# Swapping side chains on a minibinder for a hemerythrin domain-containing protein

Our target is a hemerythrin domain-containing protein from Pseudonocardiaceae: MSQQTPGWGDRLVAAHDALRGSVAAARAAPSANGAGLAEQLRNHCETVCVYLHGHHTTEDGALFPHLADVDPGLAPALERLRREHVVVDRILRDVDALVAAVEPERVREELDRLATELDAHFAYEEEWLVATLNALTGPVPWDPHRPERLP

We start from this 91-residue minibinder: MTEERKEELKEKKQYIIEKFIRMLKRRSRNAKKKLKNGGDLSDLLEFIDDYDYVLDFIDNNFADDFNEENIKEYERLKRKYRRLKRKILRR

The two are predicted to dock like this:
């Protein structure tokens, strides 16, 4: 059956690009105002935390179990990716705590750490999963932030 | 998937749903305030695009994971949002 939409690997890359953009927006936001945390920084941190937690949860709960079934050779990579999600989750919890504590310079430090961790994480994930994902022909029980802007 | 991993995932989903609800509440409140104060239309249209995206993501990925309290609140938020969206688009 011919496909008229992006493959699942292309959708993963698009989701990762959107997440990179969210982190970049948070990193570019003003860090402080006179009395506290800048509203834009708080908003962007909220967006980053919710979307990354959501993205990794859909992978852990749906995508990765499906991939382990269709391609058992991916199991070691999938286990490493799951462990990396735990690391990212910890960073996101630190960001939440620092936002609540009104520590804008420390929020910036954690967002820099997050960006570094995600760059490595997404690169590894794409290296190992994109080809298999783009080769899938049956239904995939996963919706990775449908990008309505894709042509 | 092990029973331990299933339970851990269930707890994560509840945590995430509650964060989504809190975020949606705050953003609706802020957009309503902007609309009342004659705020920039392009900001309000961006709010609509982002909100619709989040609702679509939640509906497609978390619809079966809501507890009774959270589904009531989520449906209330969607109703309030639809009214707000109509007001913005009439402007």
């Amino acid at each position: 059956m011919s496909q008229q939409t992006p493959g699942w690997g292309d959708r993963l890359v698009a989701a990762h690009d959107a997440l990179r953009g969210s982190v970049a927006a948070a990193r570019a936001a003003p860090s402080a105002n006179g009395a506290g945390l800048a509203e834009q920084l708080r908003n962007h941190c909220e967006t980053v935390c919710v979307y990354l937690h959501g993205h990794h949860t859909t992978e852990d709960g749906a995508l990765f179990p499906h991939l382990a079934d269709v391609d058992p050779g991916l199991a070691p990579a999938l286990e490493r990716l799951r462990r990396e999600h735990v690391v990212v989750d910890r960073i996101l919890r630190d960001v939440d705590a620092l936002v609540a504590a009104v520590e804008p310079e420390r929020v910036r430090e954690e967002l820099d750490r997050l960006a570094t961790e995600l760059d490595a994480h997404f690169a590894y994930e794409e290296e190992w999963l994109v080809a298999t994902l783009n080769a899938l022909t049956g239904p995939v029980p996963w919706d990775p932030h449908r990008p309505e802007r894709l042509p | 998937m092990t029973e331990e991993r299933k339970e851990e995932l269930k707890e994560k989903k509840q945590y995430i749903i509650e964060k989504f609800i809190r975020m949606l509440k705050r953003r609706s409140r802020n957009a309503k305030k902007k609309l009342k104060n004659g705020g920039d239309l392009s900001d309000l249209l961006e709010f609509i695009d982002d909100y619709d995206y989040v609702l679509d993501f939640i509906d497609n990925n978390f619809a079966d994971d809501f507890n009774e309290e959270n589904i009531k609140e989520y449906e209330r938020l969607k109703r309030k949002y639809r009214r707000l969206k109509r007001k913005i688009l009439r402007r």

Every structure here, and every verdict on binding, comes from computation rather than measurement.

## K19D

It would seem that K19D leaves predicted affinity lower. On the binder's first helix, Lys19 lies against the target's Val50 and forms a salt bridge with its Asp96. Aspartate, short and negative, loses the bridge and only grazes the surface, which probably explains the drop.

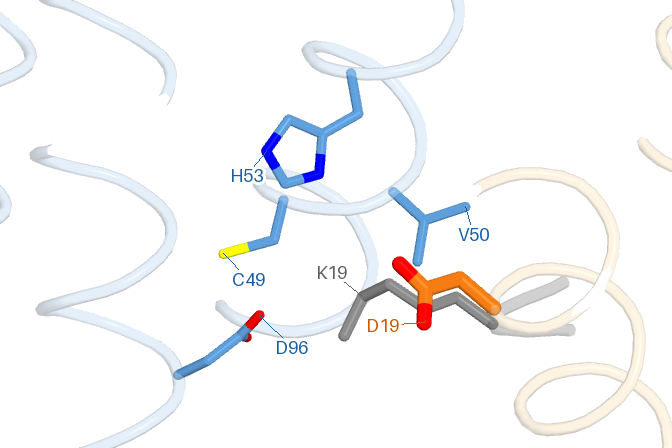
K19D near Val50, His53 and Asp96, with the old side chain gray, the new one orange and the target's residues blue. In every panel, a dashed line is a polar contact in that particular model; only those that persist from model to model count as bonds in the text.

## N60Y

As for N60Y, the binder ends up binding better in the model. On its second helix, Asn60 hydrogen-bonds to the target's Asp143. Tyrosine rests against that loop residue instead, perhaps covering more surface. This variant becomes the running best.

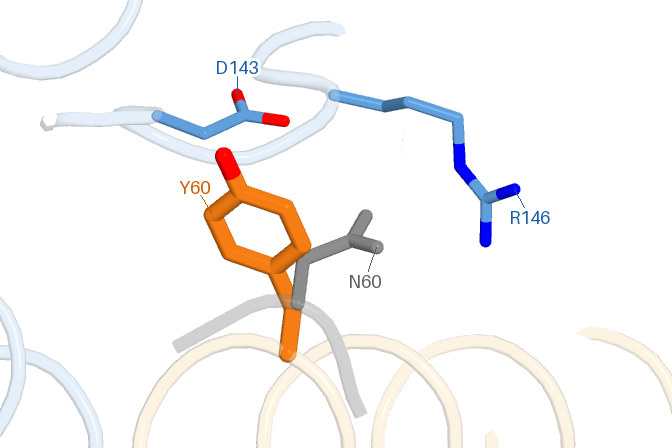
N60Y beside the target's Asp143 and Arg146.

## R26E

What R26E does to predicted binding is reduce it sharply. The binder's Arg26, on the first helix, leans on target Arg42, hydrogen-bonds to Asn43 and pairs with Glu46. Glutamate gives all that up and probably repels target Glu46, so we keep arginine.

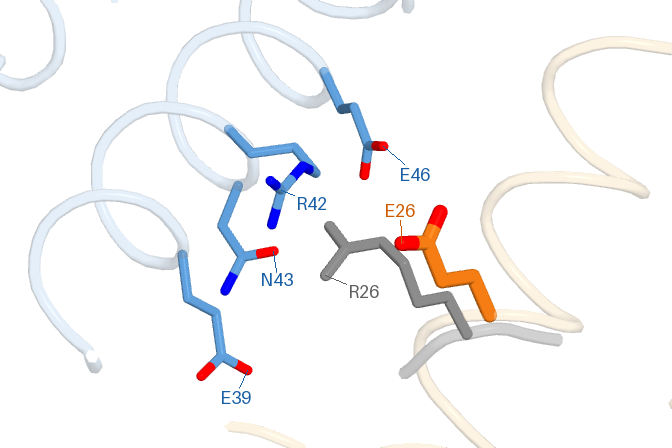
R26E among the target's Glu39, Arg42, Asn43 and Glu46.

## L9Q

Against the running best, L9Q likely loses heavily on computed binding. Leu9, early in the binder's first helix, nestles against the target's Thr57 and Gly61. Glutamine stays in contact and even hydrogen-bonds to the Thr57 backbone, but that may not repay the cost of taking a polar group out of water.

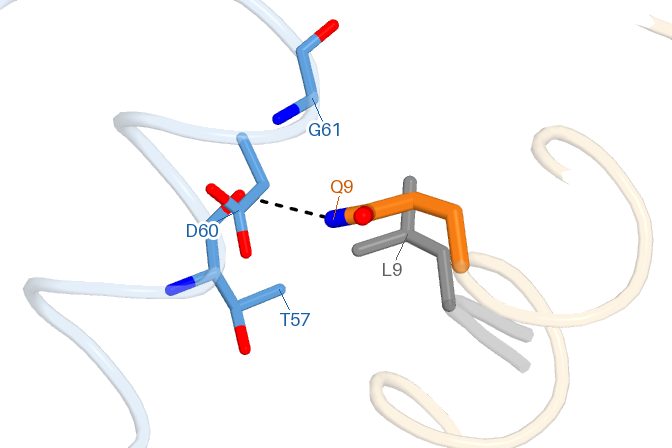
L9Q with the target's Thr57, Asp60 and Gly61.

## L9K

It would seem that L9K leaves modelled affinity far lower. Lysine finds no lasting partner, and the binder's Arg5 loses its bridge to target Glu79. Both swaps suggest that this spot prefers a nonpolar side chain, and leucine stays.

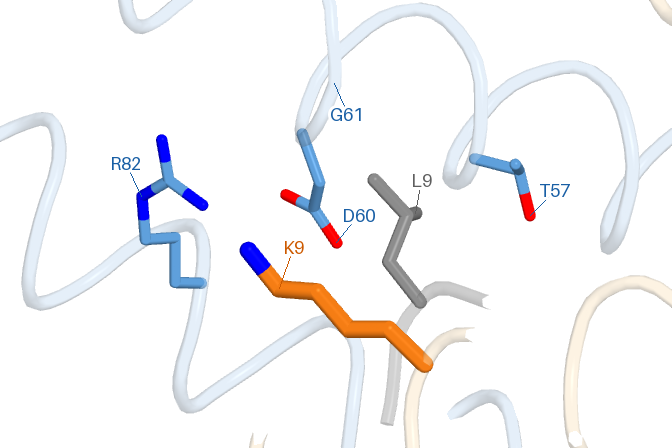
L9K near the target's Thr57, Asp60, Gly61 and Arg82.

## R26Y+D50P

With R26Y+D50P, the binder is expected to bind about as well as before. Its Tyr26 still touches target Arg42 but loses arginine's polar links. On the second helix, position 50 shifts from the target's Pro151 to its Thr47. One swap could be offsetting the other, and neither is carried forward.

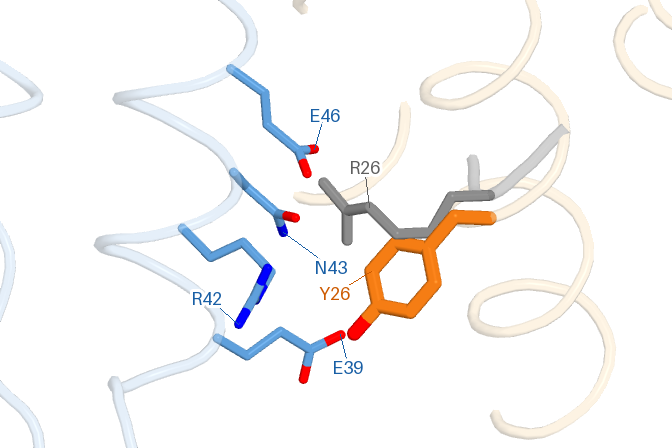
R26Y among the target's Glu39, Arg42, Asn43 and Glu46.

## K12L

What K12L does to computed binding is reduce it. The binder's Lys12, on the first helix, forms a salt bridge with target Asp89, whereas leucine settles against target Thr57. That contact apparently cannot replace the charge pair, so lysine stays.

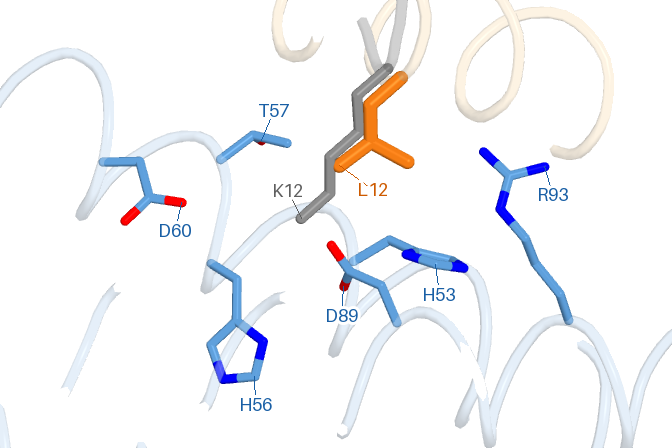
K12L with target residues including Thr57, Asp60 and Asp89.

## Y53A

Against the running best, Y53A likely loses on predicted binding. From the binder's second helix, Tyr53 spans the target's Tyr51 and its tail, including His145, Arg149 and Pro151. Alanine merely brushes this patch, presumably leaving a gap. We keep the ring.

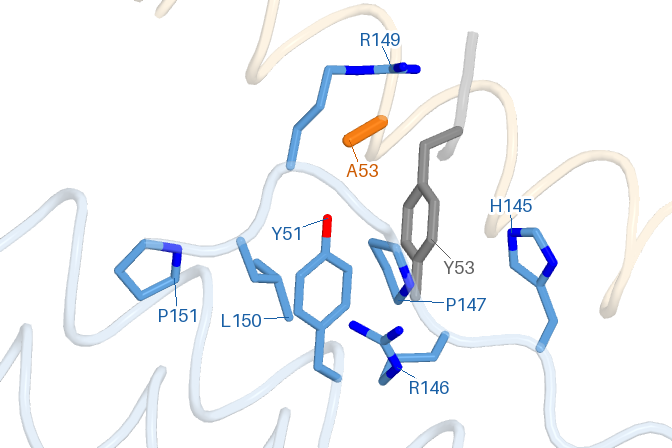
Y53A with target residues including Tyr51, His145, Arg149 and Pro151.

## R5E

It would seem that R5E leaves predicted affinity about where it was. Near the binder's N-terminus, Arg5 pairs with target Glu79 but also sits by the positive Arg82, while glutamate holds on to neither. Attraction and repulsion may have been roughly cancelling. The running best is unchanged.

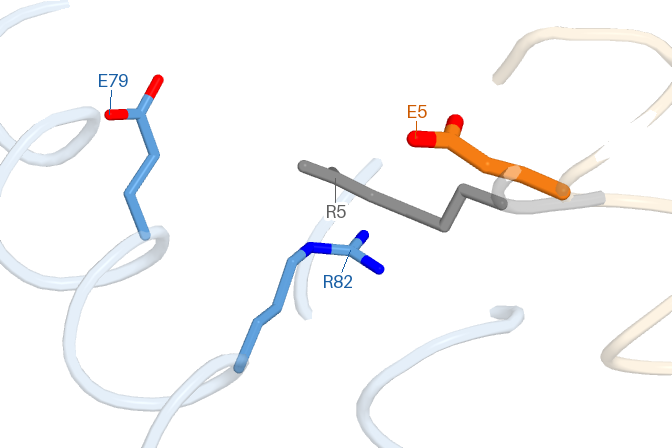
R5E near the target's Glu79 and Arg82.

## F57Y

As for F57Y, the binder ends up binding far better in the prediction, and we carry the swap forward. Either ring on the second helix meets the target's Tyr51 and His145, though tyrosine loses touch with Gly54. Elsewhere, binder Glu46 gains a salt bridge to target Arg149, and binder Tyr53 reaches target Pro147. These contacts do not readily explain so large a gain.

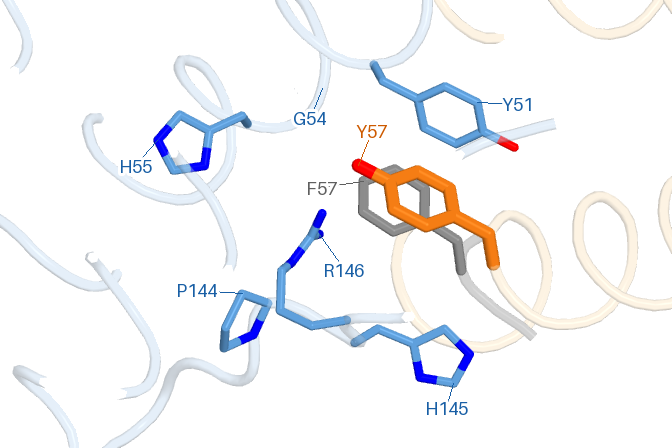
F57Y with target residues including Tyr51, Gly54, His55 and His145.

## Y15F+D50Y

What Y15F+D50Y does to modelled binding is reduce it. On the binder's first helix, Phe15 keeps tyrosine's contacts with target His53 and Arg93. Binder position 50 trades a salt bridge with target Arg149 for a hydrogen bond to Thr47, and binder Glu46 also lets go of Arg149. Those lost bridges may matter, but we cannot separate the swaps, and both are dropped.

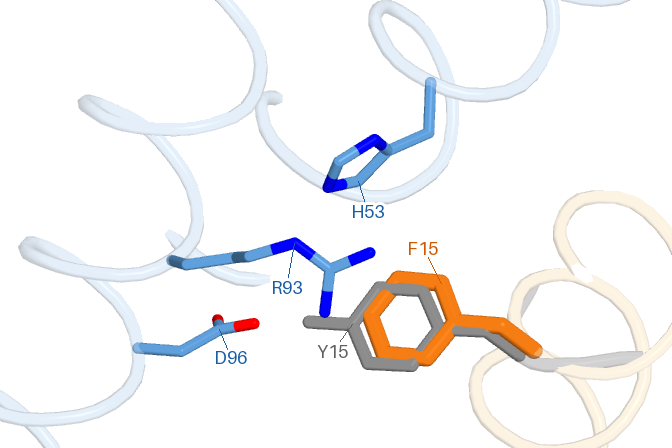
Y15F beside the target's His53, Arg93 and Asp96.

## F20Q

Against the running best, F20Q likely loses on computed binding. The binder's Phe20, midway along the first helix, covers the target's Val50 and Tyr51. Glutamine reaches only Val50 and is probably too polar for this patch, so phenylalanine stays.

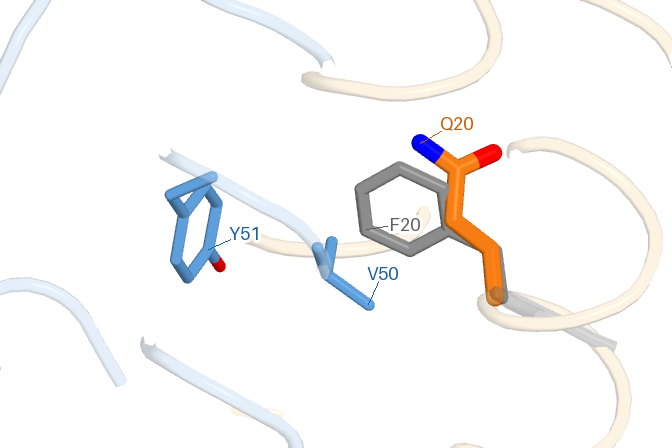
F20Q beside the target's Val50 and Tyr51.

## N30Q+V54A

It would seem that N30Q+V54A leaves predicted affinity higher. On the binder's first helix, Asn30 hydrogen-bonds to target Glu39; the longer glutamine keeps that bond and adds one to target Asn43, which binder Arg27 also engages more fully. Position 54, on the second helix, hardly meets the target either way. The polar network may outweigh the bridges lost at target Arg149, though neither swap is tested alone. Both join the running best.

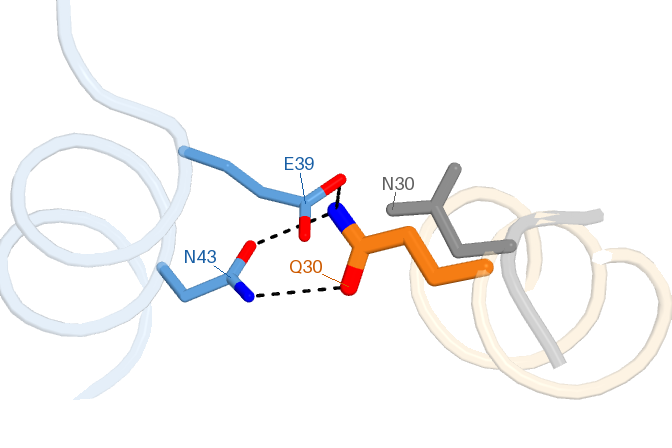
N30Q with the target's Glu39 and Asn43.

## Q30E

With Q30E, the binder ends up binding about as well as before in the model. Its Glu30 loses the hydrogen bonds to target Glu39 and Asn43 and sets a like charge against Glu39. The contacts do not explain why this is tolerated. We stay with glutamine.

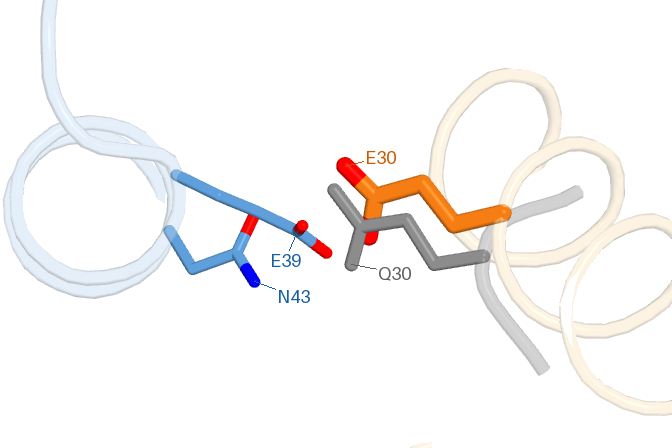
Q30E with the target's Glu39 and Asn43.

## M23S

What M23S does to predicted binding is cut it severely. From the binder's first helix, Met23 lies across the target's Glu46 and Val50. Serine hydrogen-bonds to that glutamate but leaves Val50, while binder Phe20 loses target Tyr51 and binder Arg27 loses its hydrogen bonds to target Asn43. Methionine's bulk seems to seat this whole stretch, and we keep it.

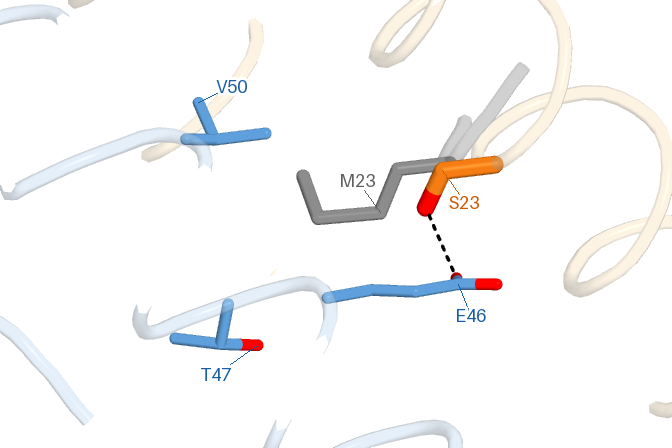
M23S near the target's Glu46, Thr47 and Val50.

## I16V

Against the running best, I16V likely ties on computed binding. Ile16, on the binder's first helix, touches the target's His53 and Thr57, whereas valine touches His53 and Gly54. A slightly smaller branched side chain appears adequate, but isoleucine stays.

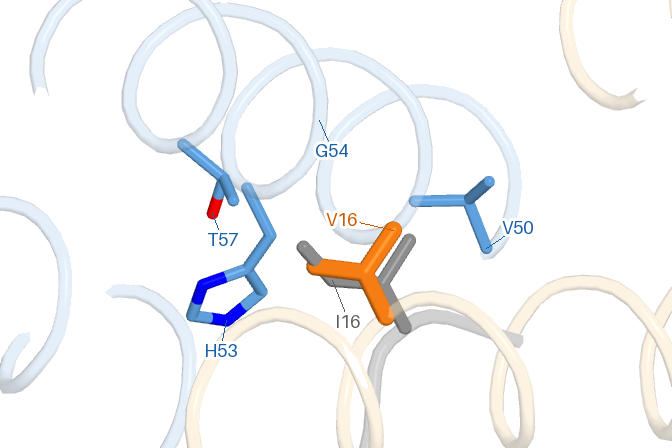
I16V among the target's Val50, His53, Gly54 and Thr57.

## Y15E+Q30H

It would seem that Y15E+Q30H leaves modelled affinity lower. The binder's Glu15 gives up the ring's contacts with target His53 and Arg93, and its His30 bonds to target Glu39 but not Asn43. Either loss could be responsible, and neither swap is kept.

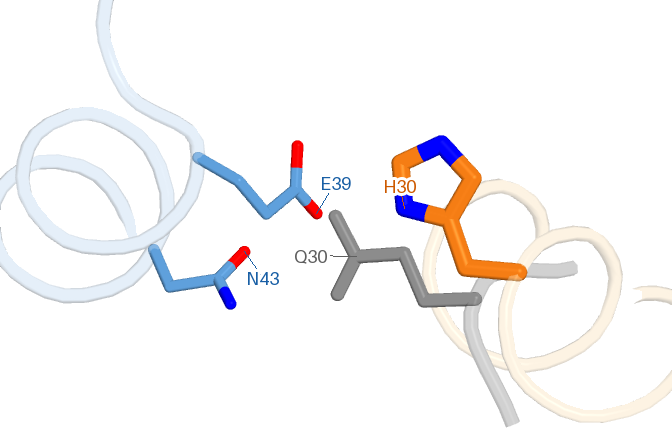
Q30H with the target's Glu39 and Asn43.

## N30Q+V54A+F57Y+N60Y

The best design overall carries these four swaps: MTEERKEELKEKKQYIIEKFIRMLKRRSRQAKKKLKNGGDLSDLLEFIDDYDYALDYIDYNFADDFNEENIKEYERLKRKYRRLKRKILRR

It is predicted to bind far better than the start, with a confidently modelled interface. Here its Tyr57 hydrogen-bonds to the backbone of target His55, a possible reason for the value of that hydroxyl, and its Tyr60 hydrogen-bonds to target Asp143.

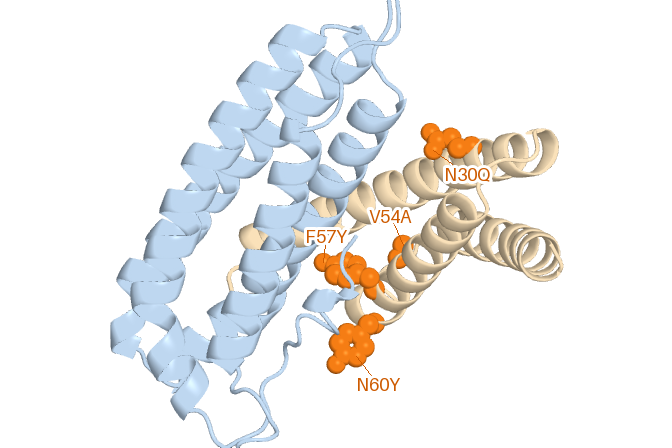
The final complex, with the target pale blue, the binder pale orange and the side chains that differ from the start as orange spheres.

So what does this target want? Along the binder's first helix, the predictions favor nonpolar side chains at Leu9, Phe20 and Met23, with isoleucine or valine at 16. They favor positive charges at Lys12, Lys19 and Arg26, facing the target's Asp89, Asp96 and Glu46. On the second helix they favor tyrosines at 53, 57 and 60, against the target's Tyr51 and tail. Binder Gln30 and Ala54 are supported only as a pair, and positions 5 and 30 tolerate glutamate.

Above all, the predictions warn against a polar side chain at binder position 9, a small polar one at 23 and an acid at 26. They also disfavor an acid at 19, losing the charge at 12 and removing the rings at 20 or 53. In these models, a new hydrogen bond need not make up for a well-placed nonpolar side chain.